# Side-chain substitutions in a minibinder against an archaeal ATP-cone protein

A binder at this site must cover a chemically mixed surface, where methionine, proline and alanine lie among charged side chains and exposed backbone. Burying the nonpolar groups is favorable, but any polar group covered along the way needs a partner to replace its water. The target is an ATP-cone domain-containing protein from a Methanomassiliicoccales archaeon, and the binder is a helical miniprotein of 65 residues.

Target sequence: MTLLNKRTGTQEEFNKAKLEGSITRAGATEETAREIAPRIDPTTVNTTEEIRTRVVEELRKTDAVIAERYERTRNLAARKAVEAAIGMVGLHMETMKALGASPGDSIILEHRGNTHTLRAETASVEMREIHLHETDLEKLGATEGTRLATRRST

Starting binder sequence: DSAEEQYRISLFRYLFRGALRRRGVGEEEIERLARRKARLFRRFYRRYAGSVSPEALAEEFLDEQ

In silico complex, binder last:
């Protein structure tokens, strides 16, 4: 958080590209992402959640469906765990709440255009991580540490 | 049952599956136990909620079987 306003050229460029990527993963065109990202003034926000709120506001001006998808999506790092079960995704309790999900709900994971739908369960996992069985990682073309766009299926 | 409780029961079930796997219990038996023990999971959650570690809760359940 405190690093958002302490600049190096590398950090500023990296955050902008990550922001554009997050918008396109929610279903926006690259053109839309490139139009929205510059409108987010980094001097007016201090946290990732504040940035996300501003992105949602801008997306609502053009596509409410994409805005809602972005609001309900998180990028979470995959980990294997002995507790993991095929067909399930293990989520931190607070992450599940942020996704608007309950245990048993369908969760959509996306990596490089590949999507995979799994059932949510509460896991002993870091908030920014998820637990997956190796079989489900393979179906996504992903490995440990891969960040997956994660949202509840409606 | 509260919305918070369902998350915690789900966590208990998750940890229980891990504990059984570490003891070499087969996947078919784990699945059968999970289906037949839904009310038991709520009872175990209520008995052991508090400062006991998740591993201790899972082991206590196994020792009672």
């Amino acid at each position: 958080m405190t690093l958002l306003n302490k600049r190096t050229g590398t950090q500023e460029e990296f955050n902008k590209a990550k922001l554009e990527g997050s918008i396109t993963r929610a279903g926006a065109t690259e053109e839309t992402a490139r139009e929205i990202a510059p409108r987010i003034d980094p001097t007016t926000v201090n946290t990732t959640e504040e940035i996300r709120t501003r992105v949602v506001e801008e997306l609502r001006k053009t596509d409410a469906v994409i805005a809602e998808r972005y609001e309900r999506t998180r990028n979470l790092a995959a980990r294997k765990a002995v507790e993991a079960a095929i067909g399930m995704v293990g989520l931190h309790m607070e992450t599940m709440k942020a996704l608007g999900a309950s245990p048993g709900d369908s969760i959509i994971l996306e990596h490089r255009g590949n999507t995979h739908t799994l059932r949510a369960e509460t896991a002993s996992v870091e908030m920014r991580e998820i637990h997956l069985h190796e079989t489900d990682l393979e179906k996504l073309g992903a490995t440990e540490g891969t960040r997956l766009a994660t949202r509840r299926s409606t | 049952d509260s919305a918070e409780e369902q998350y915690r029961i789900s966590l208990f079930r998750y940890l229980f599956r891990g504990a059984l796997r570490r003891r070499g219990v087969g996947e078919e038996e784990i699945e059968r136990l999970a289906r037949r023990k839904a009310r038991l999971f709520r009872r175990f959650y209520r008995r052991y909620a508090g400062s006991v570690s998740p591993e201790a809760l899972a082991e206590e359940f196994l020792d009672e079987q």

All structures and outcomes here are predictions from a structural model, plausible but untested by experiment.

The binder initially meets the target through its first helix. Each trial applies substitutions to the best binder so far, called the incumbent, and compares the result with it.

## Trial 1

Tyrosine 7 goes to threonine and serine 10 to valine, both in the first helix. Tyr7 packs against the target's Met93, Met96, Lys97 and Pro103, and hydrogen-bonds to the Ala101 backbone and, through its own backbone, to Thr122. Ser10 touches the target's Pro103 and hydrogen-bonds to Thr122.

When these substitutions are introduced, the predicted complex is far weaker, with no reliable binding orientation. Threonine probably cannot fill the ring's space, and valine lacks serine's hydroxyl.

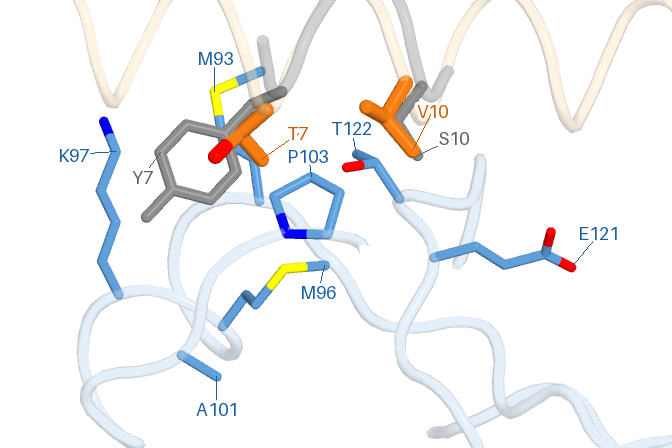
Tyrosine 7 to threonine and serine 10 to valine, overlaid on the incumbent's pose near target Met93, Pro103 and Thr122, with old side chains gray, new ones orange and target residues blue. The close-ups each come from a single predicted structure, whose polar contacts are dashed; the text follows the consensus of the predictions, so the two can differ.

## Trial 2

Arginine 8 goes to histidine and arginine 17 to valine. Arg8 grazes the target's Met93, while Arg17 forms a salt bridge with Glu121, hydrogen-bonds to the Glu83 backbone and rests on Ala85.

Computed for this pair: much weaker binding, with uncertain placement. Position 17 is the likelier cause, since valine has neither arginine's reach nor its charge.

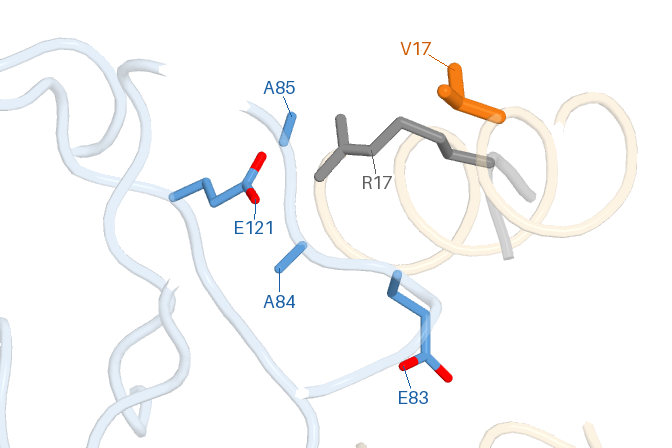
Arginine 17 to valine, overlaid on the incumbent's pose near target Glu83, Ala85 and Glu121.

## Trial 3

Tyrosine 7 goes to arginine and tyrosine 14 to methionine. Tyr7 occupies the target's methionine-lined patch, and Tyr14 lies against Glu83, Glu121 and Ala123 while hydrogen-bonding to His131.

The binder bearing these substitutions is predicted to engage the target far less tightly than the incumbent does, and its position is unresolved. Flexible chains may be poor replacements for flat, hydroxyl-tipped rings.

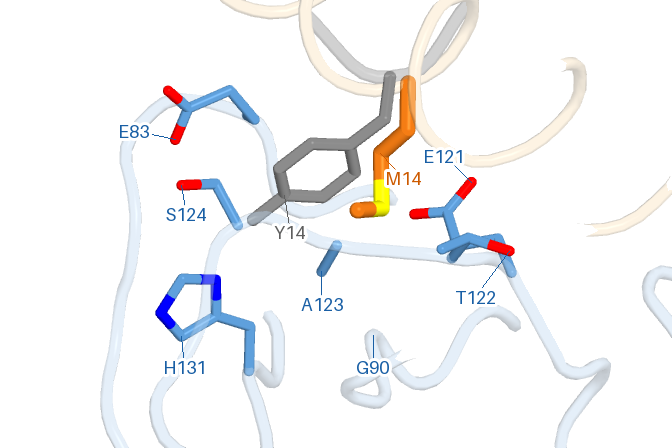
Tyrosine 14 to methionine, overlaid on the incumbent's pose near target Glu83, Glu121 and His131.

## Trial 4

Glutamine 6 goes to proline and arginine 8 to phenylalanine. Gln6 packs against the target's Pro103, and Arg8 only brushes Met93.

Following these substitutions, the target is expected to be bound better, and the variant becomes the incumbent. Phe8 packs on the target's Met93, whereas Pro6 hardly reaches Pro103. The binder's Tyr7 gains contact with Ser102, Glu4 nears the like-charged Glu94, and Ser10 loses its hydrogen bond to the Thr122 side chain. An aromatic ring suits methionine's polarizable sulfur and may explain the gain, though proline could also contribute.

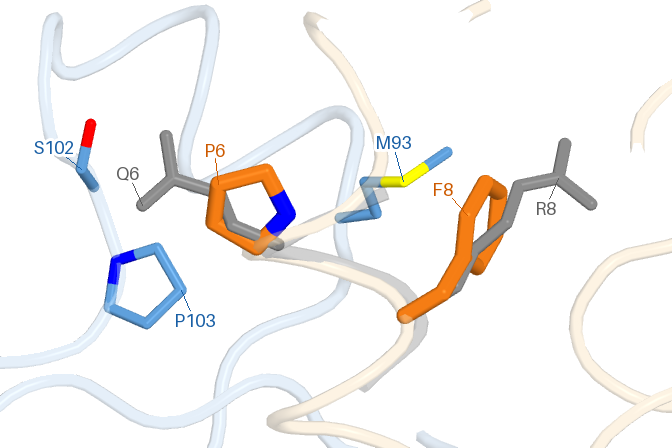
Glutamine 6 to proline and arginine 8 to phenylalanine, with target Met93, Ser102 and Pro103.

## Trial 5

Tyrosine 7 goes to histidine and leucine 15 to tyrosine. Tyr7 spans the target's surface from Met93 to Pro103, and Leu15 skims Ser124.

When both are introduced, the modelled complex is far weaker and has no dependable geometry. Histidine may be too short to reach the target's Ala101 backbone, although the bulkier Tyr15 could also interfere.

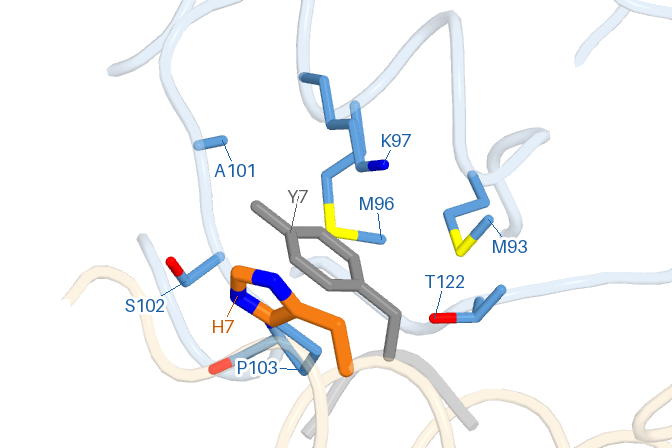
Tyrosine 7 to histidine, overlaid on the incumbent's pose near target Met93, Ala101 and Pro103.

## Trial 6

Arginine 21 goes to glutamine and glutamate 55 to proline. Arg21 hydrogen-bonds to the target's loop backbone at Val82, Glu83 and Ala84. Glu55, in the third helix, has no lasting target contact.

Computed for this variant: much weaker binding, without a settled orientation. Glutamine probably cannot match arginine's spread of hydrogen-bond donors, and proline may disturb the third helix.

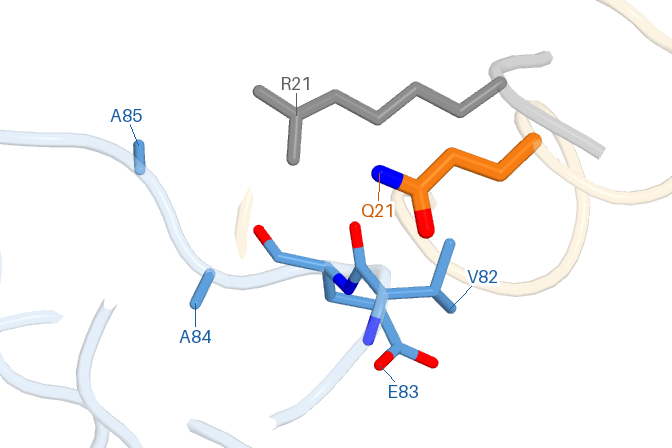
Arginine 21 to glutamine, overlaid on the incumbent's pose near target Val82, Glu83 and Ala84.

## Trial 7

Serine 10 goes to proline and arginine 21 to glutamine. Ser10 sits against the target's Pro103 and hydrogen-bonds to the Thr122 backbone, while Arg21 holds the Val82 loop.

The binder bearing this pair is predicted to engage far less tightly than the incumbent, in no well-defined position. The repeated loss with Gln21 points to the arginine, but proline could independently distort the contact helix.

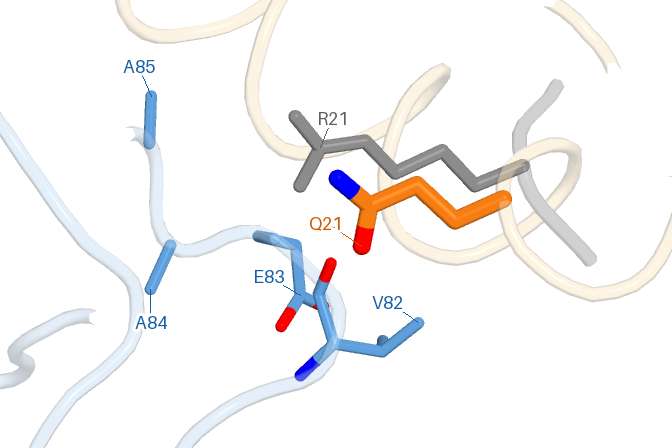
Arginine 21 to glutamine in this variant, overlaid on the incumbent's pose beside target Val82 through Ala85.

## Trial 8

Tyrosine 7 goes to leucine and tyrosine 14 to proline. Besides packing broadly, these tyrosines hydrogen-bond to the target's Ala101 and His131, respectively.

Following these substitutions, the target is expected to be bound far worse, and no convincing arrangement emerges. Leucine keeps nonpolar character but offers no hydroxyl, while proline removes a ring and probably bends the helix.

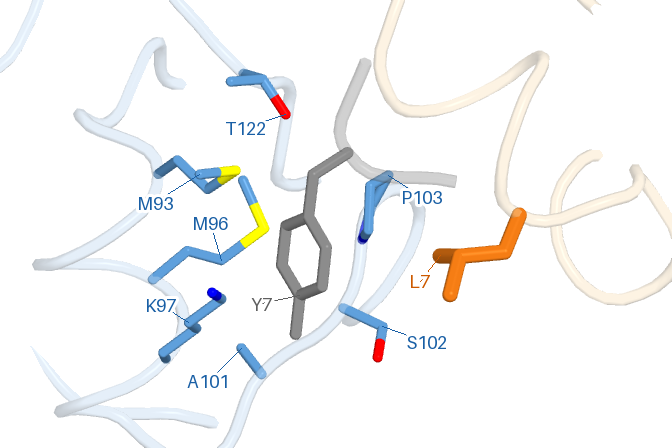
Tyrosine 7 to leucine, overlaid on the incumbent's pose near target Met93, Met96 and Ala101.

## Trial 9

Proline 6 goes to arginine and leucine 11 to glutamate. Pro6 grazes the target's Pro103, and Leu11 covers Thr122, Ala123 and Ser124.

When the pair is introduced, the computed complex is much weaker and its geometry doubtful. A plausible cause is the cost of stripping water from a carboxylate where leucine previously packed.

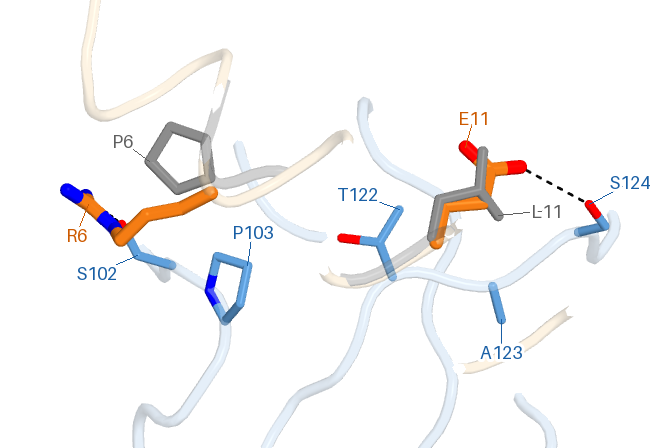
Leucine 11 to glutamate and proline 6 to arginine, with target Pro103, Thr122, Ala123 and Ser124.

## Trial 10

Proline 6 goes to aspartate and proline 54 to valine. Pro6 lightly touches the target's Pro103, while Pro54, in the third helix, makes no steady contact.

Computed for these substitutions: weaker binding than the incumbent's. Asp6 packs on the target's Pro103, and Val54 stays clear. The binder's Tyr7 loses Ser102, and Glu4 moves away from Glu94. These mixed changes do not clearly explain the decline; either proline may help shape the binder.

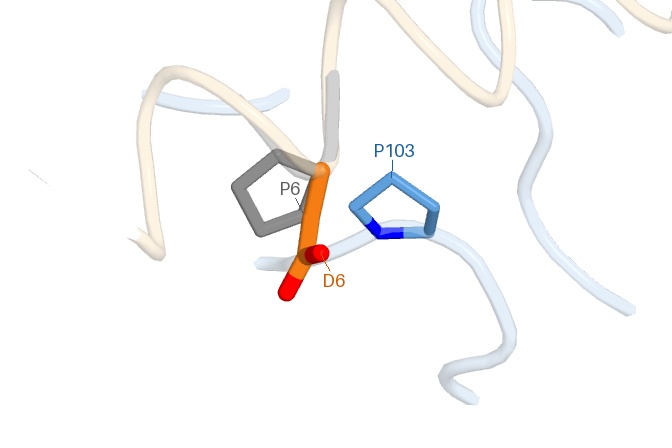
Proline 6 to aspartate, with target Pro103.

## Trial 11

Glutamate 4 goes to serine and arginine 22 to lysine, at opposite ends of the first helix. Glu4 forms a salt bridge with the target's Lys97 but lies near Glu94, and Arg22 pairs with Glu83.

The binder bearing both is predicted to engage about as tightly as the incumbent, which is retained. Ser4 scarcely touches the target's Lys97, and Lys22 has no persistent partner. These peripheral salt bridges may be worth little, or relief of the repulsion from Glu94 may offset their loss.

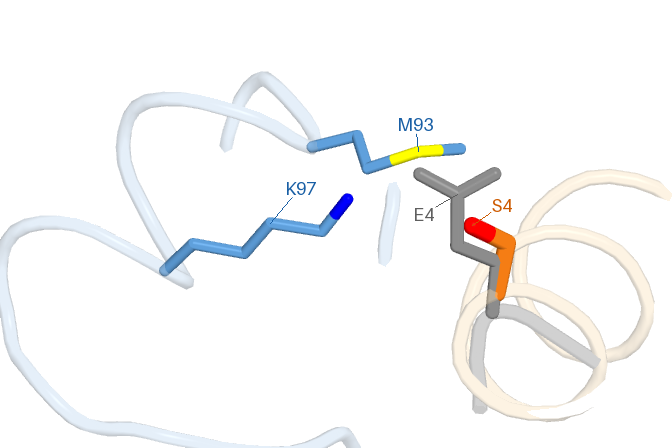
Glutamate 4 to serine, with target Met93 and Lys97.

## Trial 12

Leucine 15 goes to isoleucine and arginine 17 to proline. Leu15 brushes the target's Ser124, and Arg17 links Glu121 to the Glu83 backbone.

Following these substitutions, the target is expected to be bound far worse, with no trustworthy placement. Like valine earlier, proline cannot make arginine's polar contacts, and it may also break the helix.

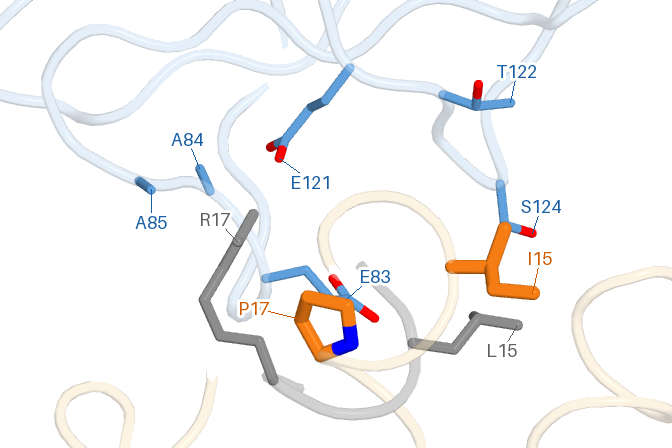
Arginine 17 to proline and leucine 15 to isoleucine, overlaid on the incumbent's pose near target Glu83, Glu121 and Ser124.

## Trial 13

Phenylalanine 8 goes to leucine and tyrosine 14 to glutamate. Phe8 rests on the target's Met93, while Tyr14 lies between Glu83 and Glu121 and hydrogen-bonds to His131.

When these are introduced, the predicted complex is far weaker and poorly defined. Glu14 gives up the ring and would place negative charge beside the target's glutamates, making it the likelier liability.

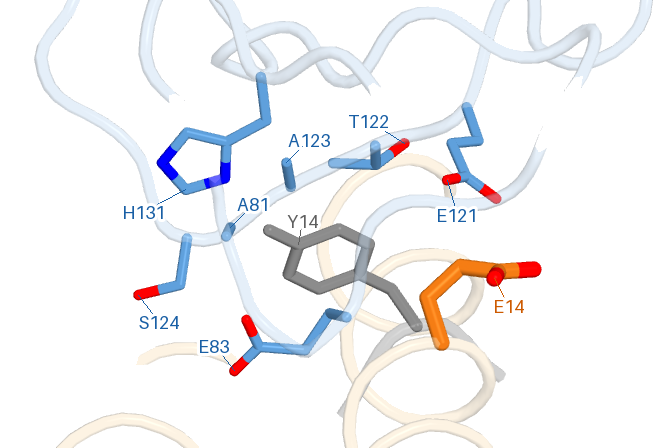
Tyrosine 14 to glutamate, overlaid on the incumbent's pose near target Glu83, Glu121 and His131.

## Trial 14

Glutamate 60 goes to arginine and phenylalanine 61 to valine. Both lie in the third helix, without sustained target contact.

Computed for this pair: tighter binding, so the variant becomes the incumbent and keeps Pro6 and Phe8. Neither new residue settles against the target, although the binder's Glu4 now packs on Met93. The contacts do little to explain the gain, which may reflect a change in the binder's own packing or charge.

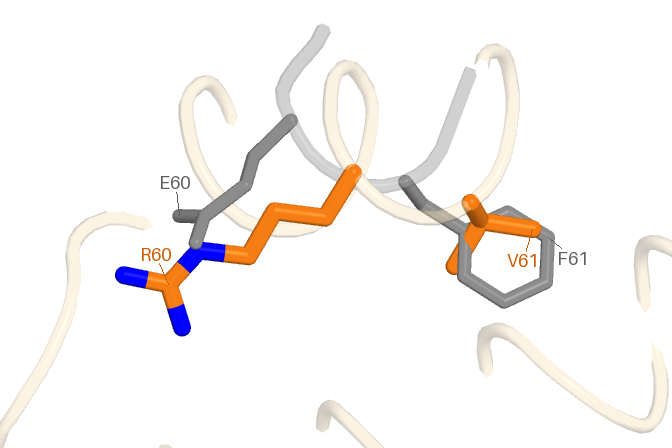
Glutamate 60 to arginine and phenylalanine 61 to valine, with no target residue near enough to be drawn.

## Trial 15

Proline 6 goes to alanine and tyrosine 7 to tryptophan. Pro6 skims the target's Pro103, while Tyr7 packs against the methionine patch and hydrogen-bonds to Ala101.

The binder bearing these substitutions is predicted to engage less tightly than the incumbent. Ala6 remains marginal. Trp7 keeps the target's Met93, Lys97 and Pro103 and the backbone bond to Thr122, but loses Met96, Ser102 and the Ala101 bond. The binder's Glu4 also loses its contacts. A large aromatic ring seems to preserve docking without reproducing tyrosine's fit.

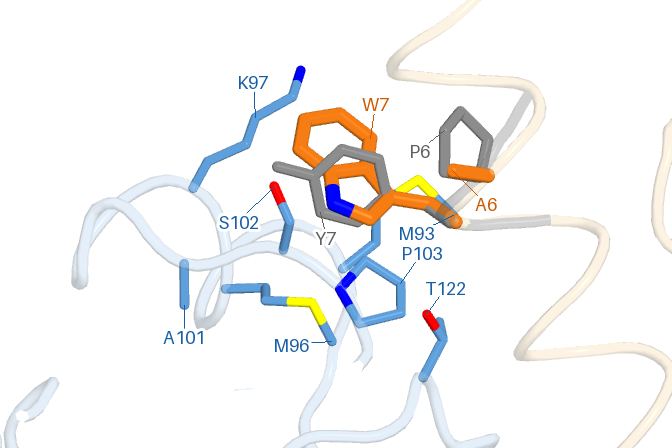
Tyrosine 7 to tryptophan and proline 6 to alanine, with target Met93, Met96, Ala101 and Pro103.

## Trial 16

Tyrosine 7 goes to glutamate and serine 10 to glutamate. Both original residues touch the target's Pro103 and hydrogen-bond with Thr122.

Following this pair, the target is expected to be bound far worse, in no credible orientation. Carboxylates probably suit neither the methionine patch nor the close approach to the target's backbone.

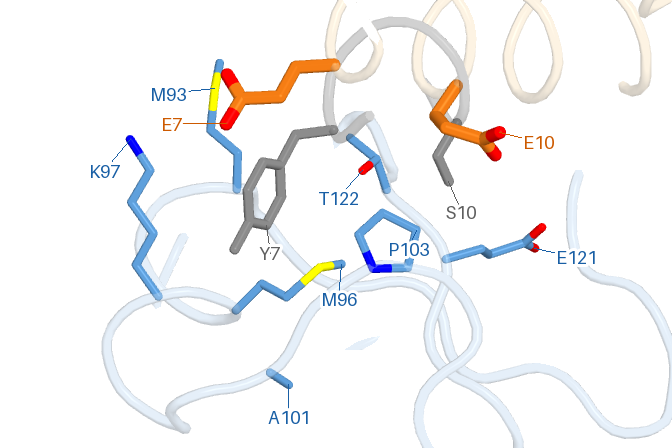
Tyrosine 7 and serine 10 each to glutamate, with target Met93, Pro103, Glu121 and Thr122.

## Trial 17

Phenylalanine 8 goes to arginine and serine 53 to aspartate. Phe8 packs on the target's Met93, and Ser53, in a binder loop, has no steady target partner.

When both are introduced, the modelled complex is weaker. Arg8 again only grazes the target's Met93, and Asp53 stays out of contact. This supports a role for the ring in trial 4 without isolating it.

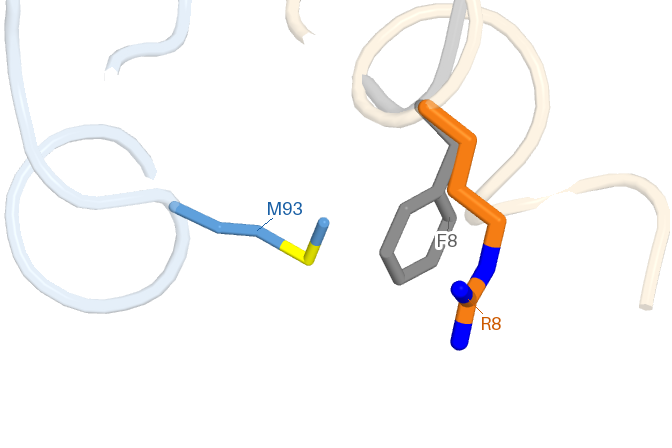
Phenylalanine 8 to arginine, with target Met93.

## Trial 18

Proline 6 goes to histidine and arginine 21 to alanine. Pro6 lies at the fringe of the target's Pro103, while Arg21 packs on Val82 and hydrogen-bonds along its loop.

Computed for this variant: much weaker binding, with the placement uncertain. Alanine cannot reach the loop, which is consistent with the losses seen with glutamine.

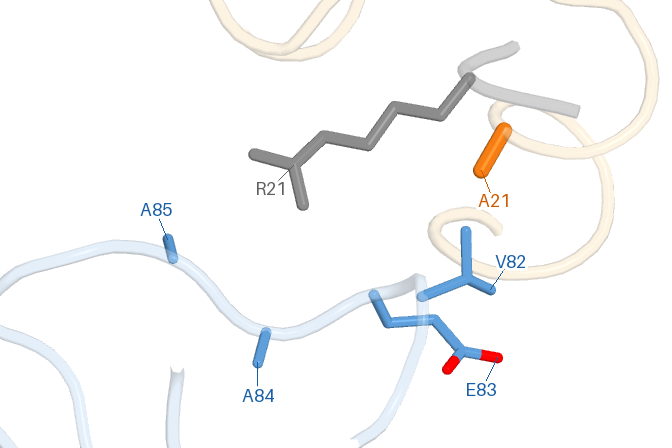
Arginine 21 to alanine, overlaid on the incumbent's pose near target Val82, Glu83 and Ala84.

## The best design

The variant from trial 14 is the best overall, carrying glutamine 6 to proline, arginine 8 to phenylalanine, glutamate 60 to arginine and phenylalanine 61 to valine. It is predicted to bind far better than the starting design, through a confidently modelled interface.

Final binder sequence: DSAEEPYFISLFRYLFRGALRRRGVGEEEIERLARRKARLFRRFYRRYAGSVSPEALAERVLDEQ

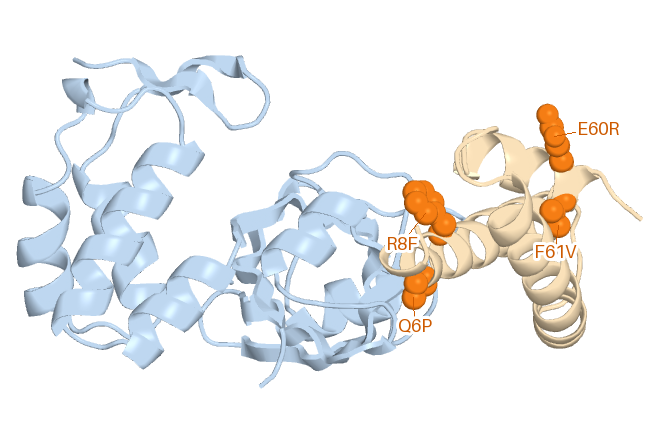
The final complex, with the target pale blue, the binder pale orange and substituted side chains as orange spheres.

## What the target wants from a binder

The predictions favor one helical face running from nonpolar packing to positive charge. Because every trial pairs substitutions, individual preferences are inferred.

Binder position 7 favors tyrosine, whose ring meets the target's Met93, Met96 and Pro103 and whose hydroxyl can reach the Ala101 backbone. Phenylalanine at 8 extends that packing. Position 10 appears to need a small hydrogen-bonding residue, and position 11 a nonpolar one, over the target's Thr122. Position 14 favors tyrosine directed at His131, while 17 and 21 favor arginines that reach Glu121 and the backbone from Val82 to Ala84.

The salt bridges from binder positions 4 and 22 look dispensable, at least when removed together. Pro6, Arg60 and Val61 accompany predicted gains for reasons that remain unclear. The predictions disfavor replacing the tyrosines at 7 and 14, shortening the arginines at 17 and 21, placing acids at 7, 10, 11 or 14, and putting proline in the middle of the contact helix.